Shaping a nanobody against a Eubacteriales transposase

A phenylalanine lay amid the helical surface that this nanobody covered on its target, a transposase from Eubacteriales. Every structure and binding effect described here was computed, not measured.

Target sequence: MSKKRRTWSAQEKSEIVLEILREDQTLAEISKKYEIAQPVLSRWKADFINNMAAAFDKKGENVEKIRKQHEEEKEVL

Starting nanobody: QVQLVESGGGLVQAGGSLRLSCAASGRTSSILAMGWFRQAPGKEREFVAAIIPEIGITYYADSVKGRFTISRDNAKNTVYLQMNSLKPEDTAVYYCAAAALNTDYDDLAFDLYWGQGTQVTVSS

Co-folded model of the target and the binder:
């Protein structure tokens, strides 16, 4: 059997980041709980926040540009 | 994949209140954040409020802080924007937005979905 867990799904990462955001536990406690290094958890939290902030940026430009590119590539009505 | 329908807009006098609703349907289990933006004529769309429904954390633009409250009903996949002490400068089309986790990849990436908007007009 593998000793894994070298890959986490987006769903798993998001659930762990939500635990971090609740601030019920320290990053060190969550690191120990899941056996994930603190720098990795910090990176996941940063990715989560940055991608959400881009979506909810006052101007919304970055996300809207990406969405438009997607629509143009699909060539859907 | 995710459809958003806003309701509750209308005409109200300054100082009044309105409650907007945004109901999500489709693949709603992947939604991690919902929020409101607004766009006044001739202006860029601006952030108003957001919530992470699973954990209840909220965010507000400075211009609405203390007057607007975002909340959720997770059983109905709906968020609300309670707008109190309305001012003429709050007049805009209000758009609901949702950020849904893109599970095609292992990275934390999100697809954004927008509603069609609901008009709020505050007369002096």
């Amino acid at each position: 059997m593998s000793k894994k867990r070298r890959t986490w799904s987006a769903q798993e990462k998001s659930e762990i980041v939500l635990e971090i955001l609740r601030e019920d536990q320290t990053l060190a406690e969550i690191s120990k709980k899941y056996e994930i290094a603190q720098p990795v958890l910090s990176r996941w939290k940063a990715d989560f926040i940055n991608n959400m902030a881009a979506a909810f940026d006052k101007k919304g430009e970055n996300v809207e540009k990406i969405r438009k590119q997607h629509e143009e590539e699909k060539e859907v009505l | 994949q995710v459809q958003l329908v806003e309701s509750g807009g209308g005409l109200v006098q300054a100082g009044g209140s309105l409650r907007l609703s945004c109901a999500a349907s489709g693949r709603t289990s992947s939604i991690l954040a919902m929020g409101w933006f607004r766009q006044a004529p001739g202006k860029e769309r601006e952030f108003v409020a957001a919530i992470i429904p699973e954990i209840g954390i909220t965010y507000y633009a400075d211009s609405v802080k203390g007057r607007f409250t975002i909340s959720r009903d997770n059983a109905k996949n709906t968020v609300y924007l309670q707008m109190n002490s309305l001012k003429p400068e709050d007049t805009a089309v209000y758009y609901c937005a949702a950020a849904a986790l893109n599970t095609d990849y292992d990275d934390l990436a999100f697809d954004l979905y927008w509603g069609q908007g609901t008009q709020v007009t505050v007369s002096s």

Numbering runs sequentially along each chain, without an antibody scheme. That phenylalanine, target Phe48, met binder Leu32 from CDR1 and Leu108 and Phe110 from CDR3. CDR2 covered target Leu18, Leu21 and Arg22, while framework aromatics met target Phe56. Each step was compared with the template, the best design up to that point.

The first step changed binder glycine 35 to phenylalanine and isoleucine 52 to serine. Predicted affinity decreased sharply, and no reliable pose emerged. Gly35 in CDR1 had grazed target Phe56, and Ile52 in CDR2 target Leu18, Leu21 and Phe48. Crowding or lost hydrophobic surface could have been responsible.

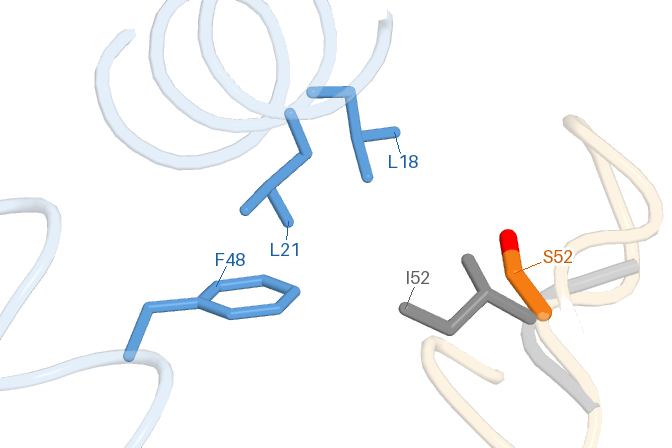
Isoleucine 52 to serine on the earlier pose, with the old side chain gray, the new orange, and target Leu18, Leu21 and Phe48 blue. Here and below, any dashes link polar atoms that lie close in one sampled model; a bond that most other predictions lack is treated as absent in the text.

Changing phenylalanine 110 to isoleucine and leucine 112 to tyrosine in CDR3 was predicted to hinder binding greatly. Phe110 had rested against target Phe48, Asn51 and Met52, and Leu112 against target Ala55. The variant could not be placed confidently, and neither change could be blamed alone.

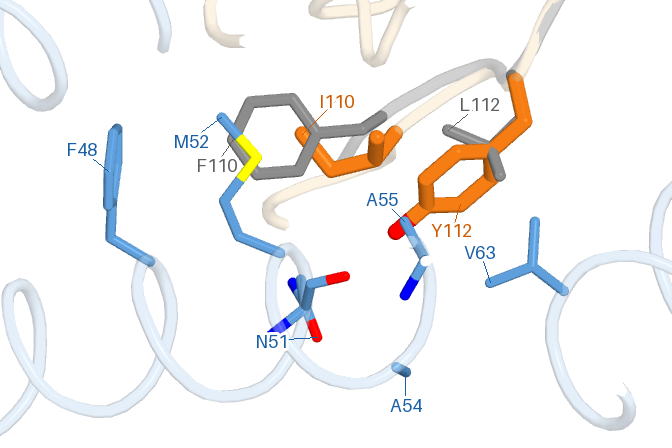
Phenylalanine 110 to isoleucine and leucine 112 to tyrosine, overlaid near target Phe48, Met52 and Ala55.

With alanine 99 to threonine in CDR3, modelled binding was impaired. The alanine's methyl group had touched target Met52. Threonine gave no dependable pose, perhaps because a branched, partly polar side chain fitted poorly there.

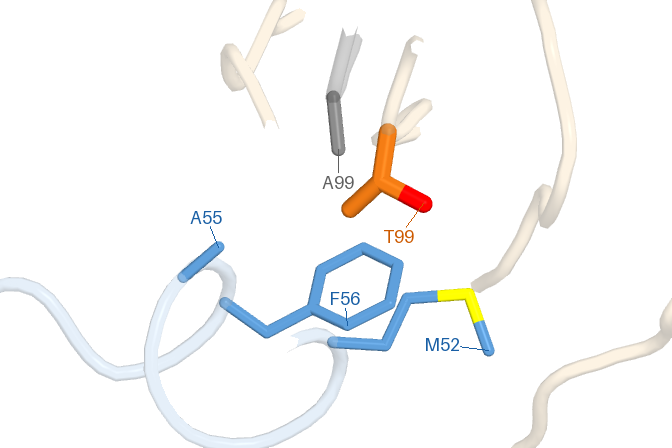
Alanine 99 to threonine beside target Met52, Ala55 and Phe56.

After binder leucine 112 went to glutamate, the interface was expected to bind far worse. The pose became uncertain, plausibly because a carboxylate is costly to strip of water against a nonpolar partner such as target Ala55.

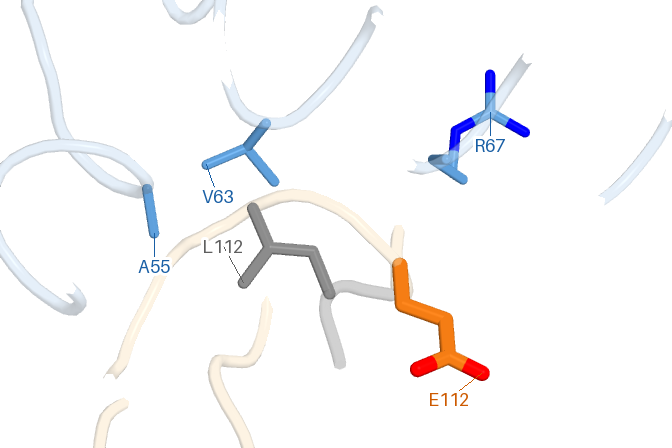
Leucine 112 to glutamate, overlaid near target Ala55, Val63 and Arg67.

Next came leucine 108 to phenylalanine and phenylalanine 110 to tyrosine in CDR3. Predicted affinity increased, and both entered the template. Phe108 kept leucine's contacts with target Lys13, Ser14, Trp44, Asp47 and Phe48, and its backbone hydrogen bond to Asn51, while also reaching Val17. Binder Tyr110 stayed against target Asn51 and Met52 and hydrogen-bonded to the backbone of Phe48.

The pose shifted too, so that target Phe56 left binder Ala33 and met Ala97, Ala99 and Leu112. Fuller packing, the new hydroxyl or this reseating could each have contributed.

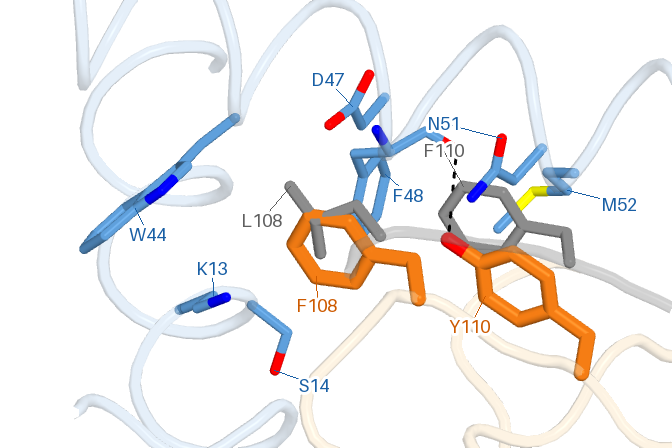
Leucine 108 to phenylalanine and phenylalanine 110 to tyrosine among target Trp44, Phe48 and Asn51.

Changing threonine 58 to asparagine and tyrosine 59 to threonine in CDR2 was computed to be binding-neutral, and the template stood. Position 58 had no lasting contact in either form. The pose moved, position 59 lost target Gln69, and binder Ile55 lost target Leu18, apparently at little net cost.

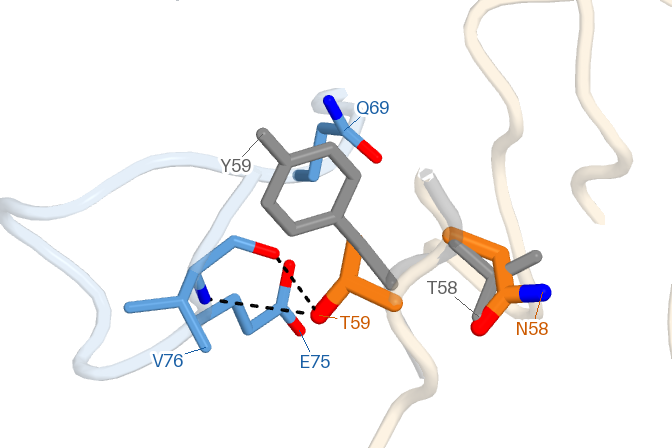
Threonine 58 to asparagine and tyrosine 59 to threonine, overlaid near target Gln69.

With isoleucine 55 to valine in CDR2 and aspartate 107 to glutamate in CDR3, predicted binding was improved, and both were carried forward. The shorter Val55 held target Leu21 and Arg22 but released Leu18. Asp107 had brushed target Ala10 and Lys13, and Glu107 brushed only the former. These contacts did not explain the gain.

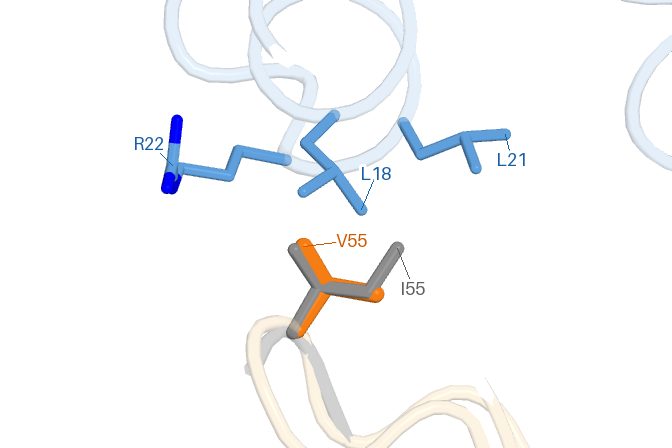
Isoleucine 55 to valine, overlaid near target Leu18, Leu21 and Arg22.

For binder leucine 112 to alanine, the modelled interface bound about as well, and leucine stayed. Alanine gave up target Ala55 but retained Phe56, suggesting that a full leucine was dispensable. Elsewhere, binder Leu32 gained target Met52 and binder Val55 lost target Leu21.

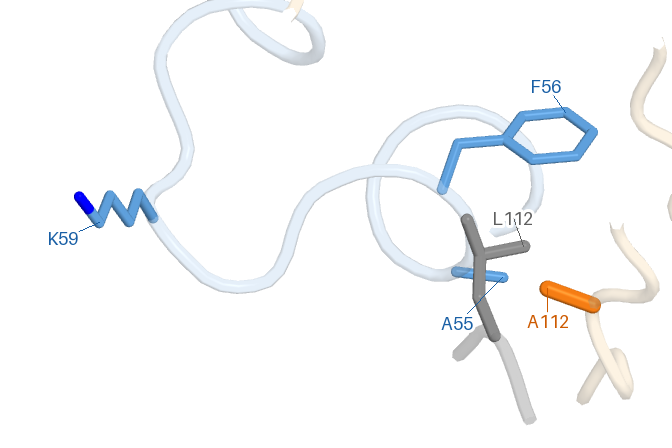
Leucine 112 to alanine beside target Ala55, Phe56 and Lys59.

The following step changed binder alanine 99 to valine and tyrosine 110 to tryptophan. Computed affinity fell steeply, leaving no trustworthy pose. Ala99 had met target Phe56, and Tyr110 had bonded to the target backbone at Phe48. Both replacements added bulk and one removed the hydroxyl, so overfilling and a lost bond were both plausible.

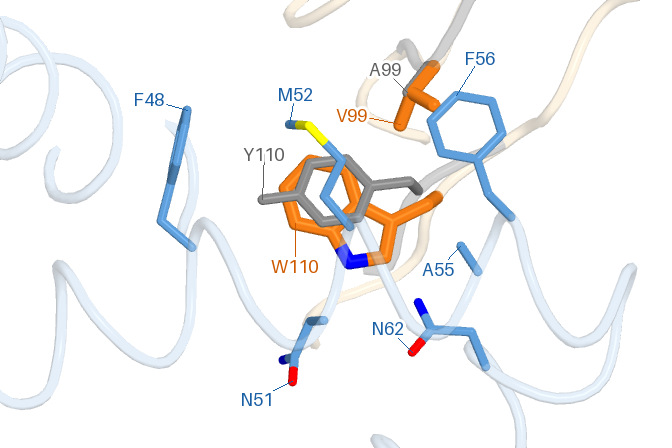
Alanine 99 to valine and tyrosine 110 to tryptophan, overlaid near target Phe48, Met52 and Phe56.

Changing tyrosine 105 to tryptophan and phenylalanine 108 to asparagine in CDR3 was predicted to hinder binding severely. No convincing pose remained. Tyr105 had only skimmed target Ala10, whereas Phe108 had bridged two target helices. Trading that ring for a small amide seemed the likelier cause, though it was not tested alone.

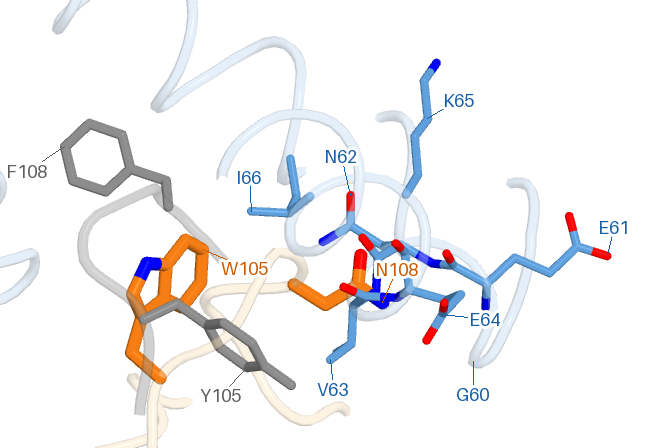
Tyrosine 105 to tryptophan and phenylalanine 108 to asparagine, overlaid with target residues Gly60 to Ile66.

With binder valine 55 to aspartate and leucine 112 to arginine, expected binding was badly impaired and the pose unresolved. Val55 had lain against target Leu21 and Arg22, and Leu112 against target Ala55 and Phe56. Charge probably suited one or both patches poorly, even with the target's arginine near the aspartate.

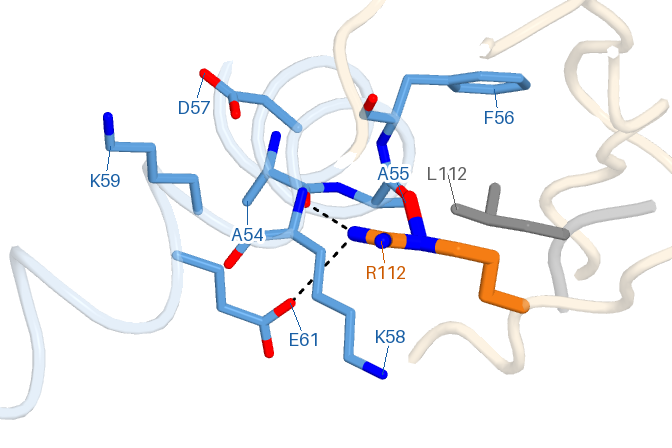
Leucine 112 to arginine beside target Ala55, Phe56 and Lys59.

After alanine 109 went to valine in CDR3, the interface was predicted to bind better, and this became the template. Neither residue touched the target consistently, so contacts offered no explanation. A branched side chain might have steadied the loop between binder Phe108 and Tyr110.

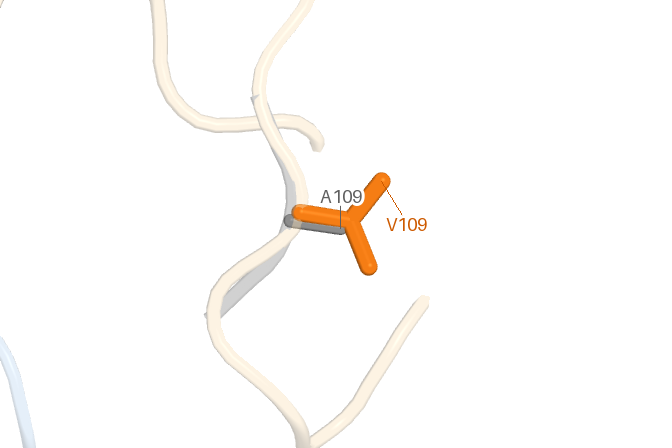
Alanine 109 to valine, with no target residue near enough to draw.

Binder phenylalanine 108 then went to glutamine and tyrosine 110 to tryptophan. Predicted affinity decreased greatly, with no credible pose. Glutamine presumably could not replace the ring's packing around target Val17, Trp44 and Phe48, and tryptophan lacked the hydroxyl that had bonded to the target backbone. Their separate costs remained unknown.

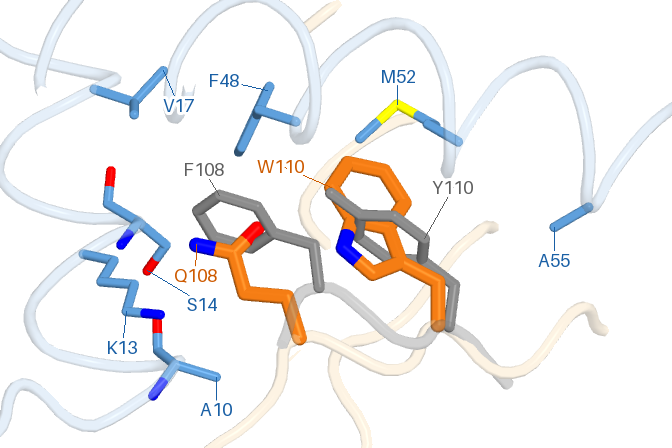
Phenylalanine 108 to glutamine and tyrosine 110 to tryptophan, overlaid near target Val17, Phe48 and Met52.

Changing leucine 32 to phenylalanine in CDR1 was computed to hinder binding strongly. Leucine had met target Phe48, and the ring additionally reached Ser14 and Leu18. However, binder Tyr110 lost its hydrogen bond and binder Leu112 lost target Ala55. The ring seemed to win its contacts by disturbing others.

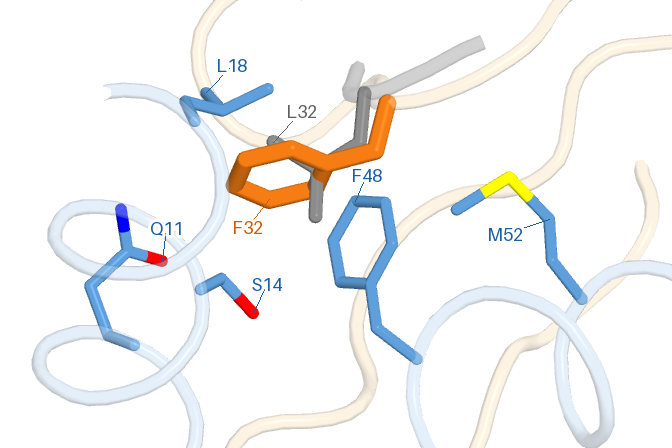
Leucine 32 to phenylalanine beside target Ser14, Leu18 and Phe48.

With binder valine 55 to threonine, modelled binding was impaired. In this template valine touched target Leu18 and Arg22, while threonine touched Leu21 and Arg22. The two side chains are nearly the same shape, which suggested that a hydroxyl was less welcome than a methyl beside those leucines.

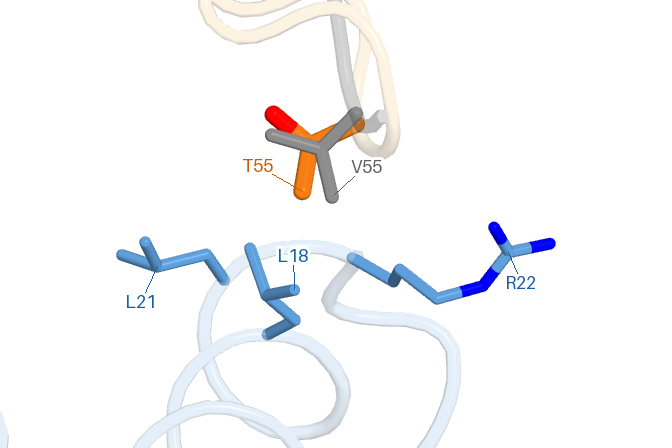
Valine 55 to threonine beside target Leu18, Leu21 and Arg22.

For binder phenylalanine 108 to tryptophan with tyrosine 110 to leucine, the interface was expected to bind much worse. Trp108 hydrogen-bonded to target Ser14 and the backbone of Ala10, but lost Val17 and the bond to Asn51. Leu110 gained target Ala55 but could not bond to Phe48. Binder Asp106 also switched its backbone bond from target Lys13 to Ala10. The new bonds apparently failed to repay the losses.

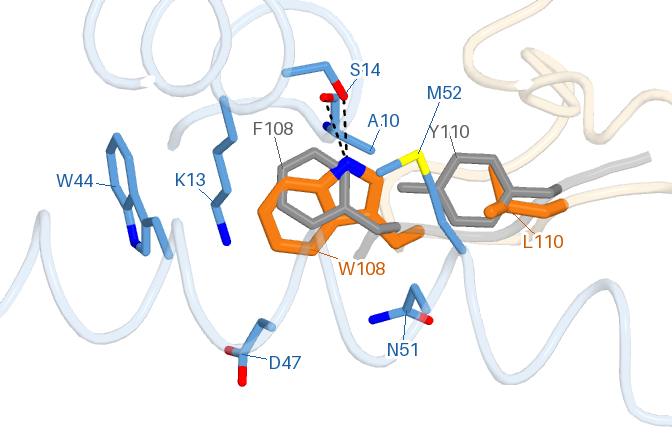
Phenylalanine 108 to tryptophan and tyrosine 110 to leucine among target Ala10, Ser14 and Asn51.

Changing binder leucine 32 to methionine was predicted to be binding-neutral and was not kept. Methionine retained target Phe48 and added Met52. Its flexible chain probably adapted to a space that the rigid phenylalanine had strained.

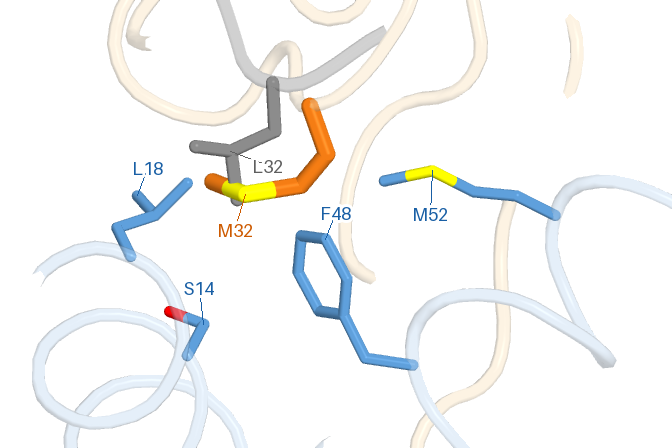
Leucine 32 to methionine beside target Phe48 and Met52.

With leucine 101 to methionine and leucine 112 to isoleucine in CDR3, computed binding was impaired. Met101 kept target Ala10 but lost Gln11, while Ile112 still met target Ala55 and Phe56. Either the lost contact or isoleucine's branching near the backbone might have mattered.

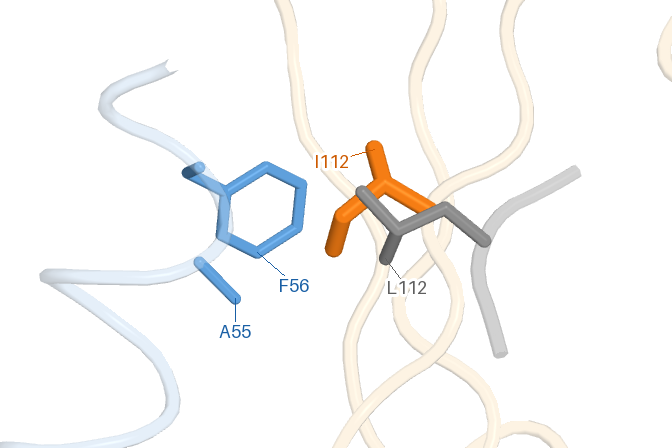
Leucine 112 to isoleucine beside target Ala55 and Phe56.

When binder leucine 112 went to tyrosine alone, the modelled interface bound far worse. Tyrosine still touched target Ala55 and Phe56, but binder Ala97 lost its hold on that phenylalanine. Since alanine had been tolerated at 112, excess bulk was a reasonable explanation.

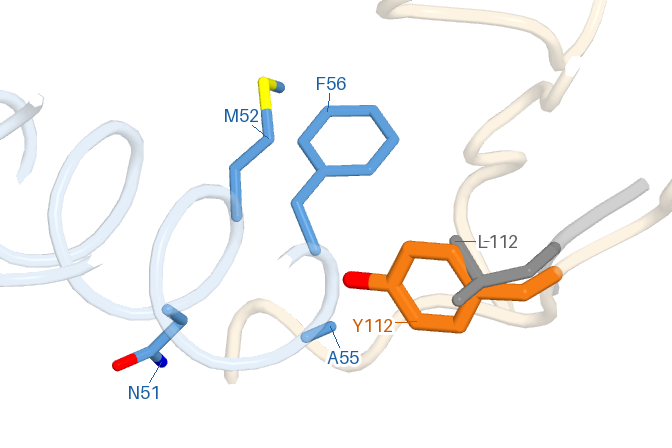
Leucine 112 to tyrosine beside target Met52, Ala55 and Phe56.

The best design combined isoleucine 55 to valine, aspartate 107 to glutamate, leucine 108 to phenylalanine, alanine 109 to valine and phenylalanine 110 to tyrosine. It was predicted to bind far better than the start, with moderate confidence in its interface.

Final nanobody: QVQLVESGGGLVQAGGSLRLSCAASGRTSSILAMGWFRQAPGKEREFVAAIIPEVGITYYADSVKGRFTISRDNAKNTVYLQMNSLKPEDTAVYYCAAAALNTDYDEFVYDLYWGQGTQVTVSS

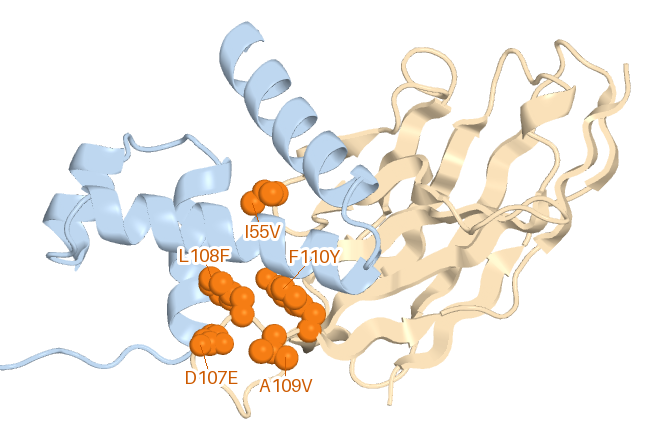
The final complex, with the target pale blue, the binder pale orange and the changed side chains as orange spheres.

The predictions favored a binder that surrounded target Phe48, with phenylalanine at 108 spanning the helices, tyrosine at 110 bonding to the target backbone, and leucine or methionine at 32. Around target Phe56 they favored keeping binder Phe37, Trp114 and the small Ala97 and Ala99, with leucine or alanine at 112. Near target Leu18 and Arg22 they preferred a nonpolar binder residue at 55, beside the salt bridge from binder Glu54, which was never varied. Valine at binder position 109 helped without steady contact.

In the binder, the predictions disfavored phenylalanine at 32, threonine at 55 or 99, and glutamate or tyrosine at 112. Every variant that replaced Phe108 or Tyr110 also fared much worse, although each carried a pair of changes. Overall, the modelled site rewarded a close, mostly nonpolar fit, and extra contacts alone were a poor guide to it.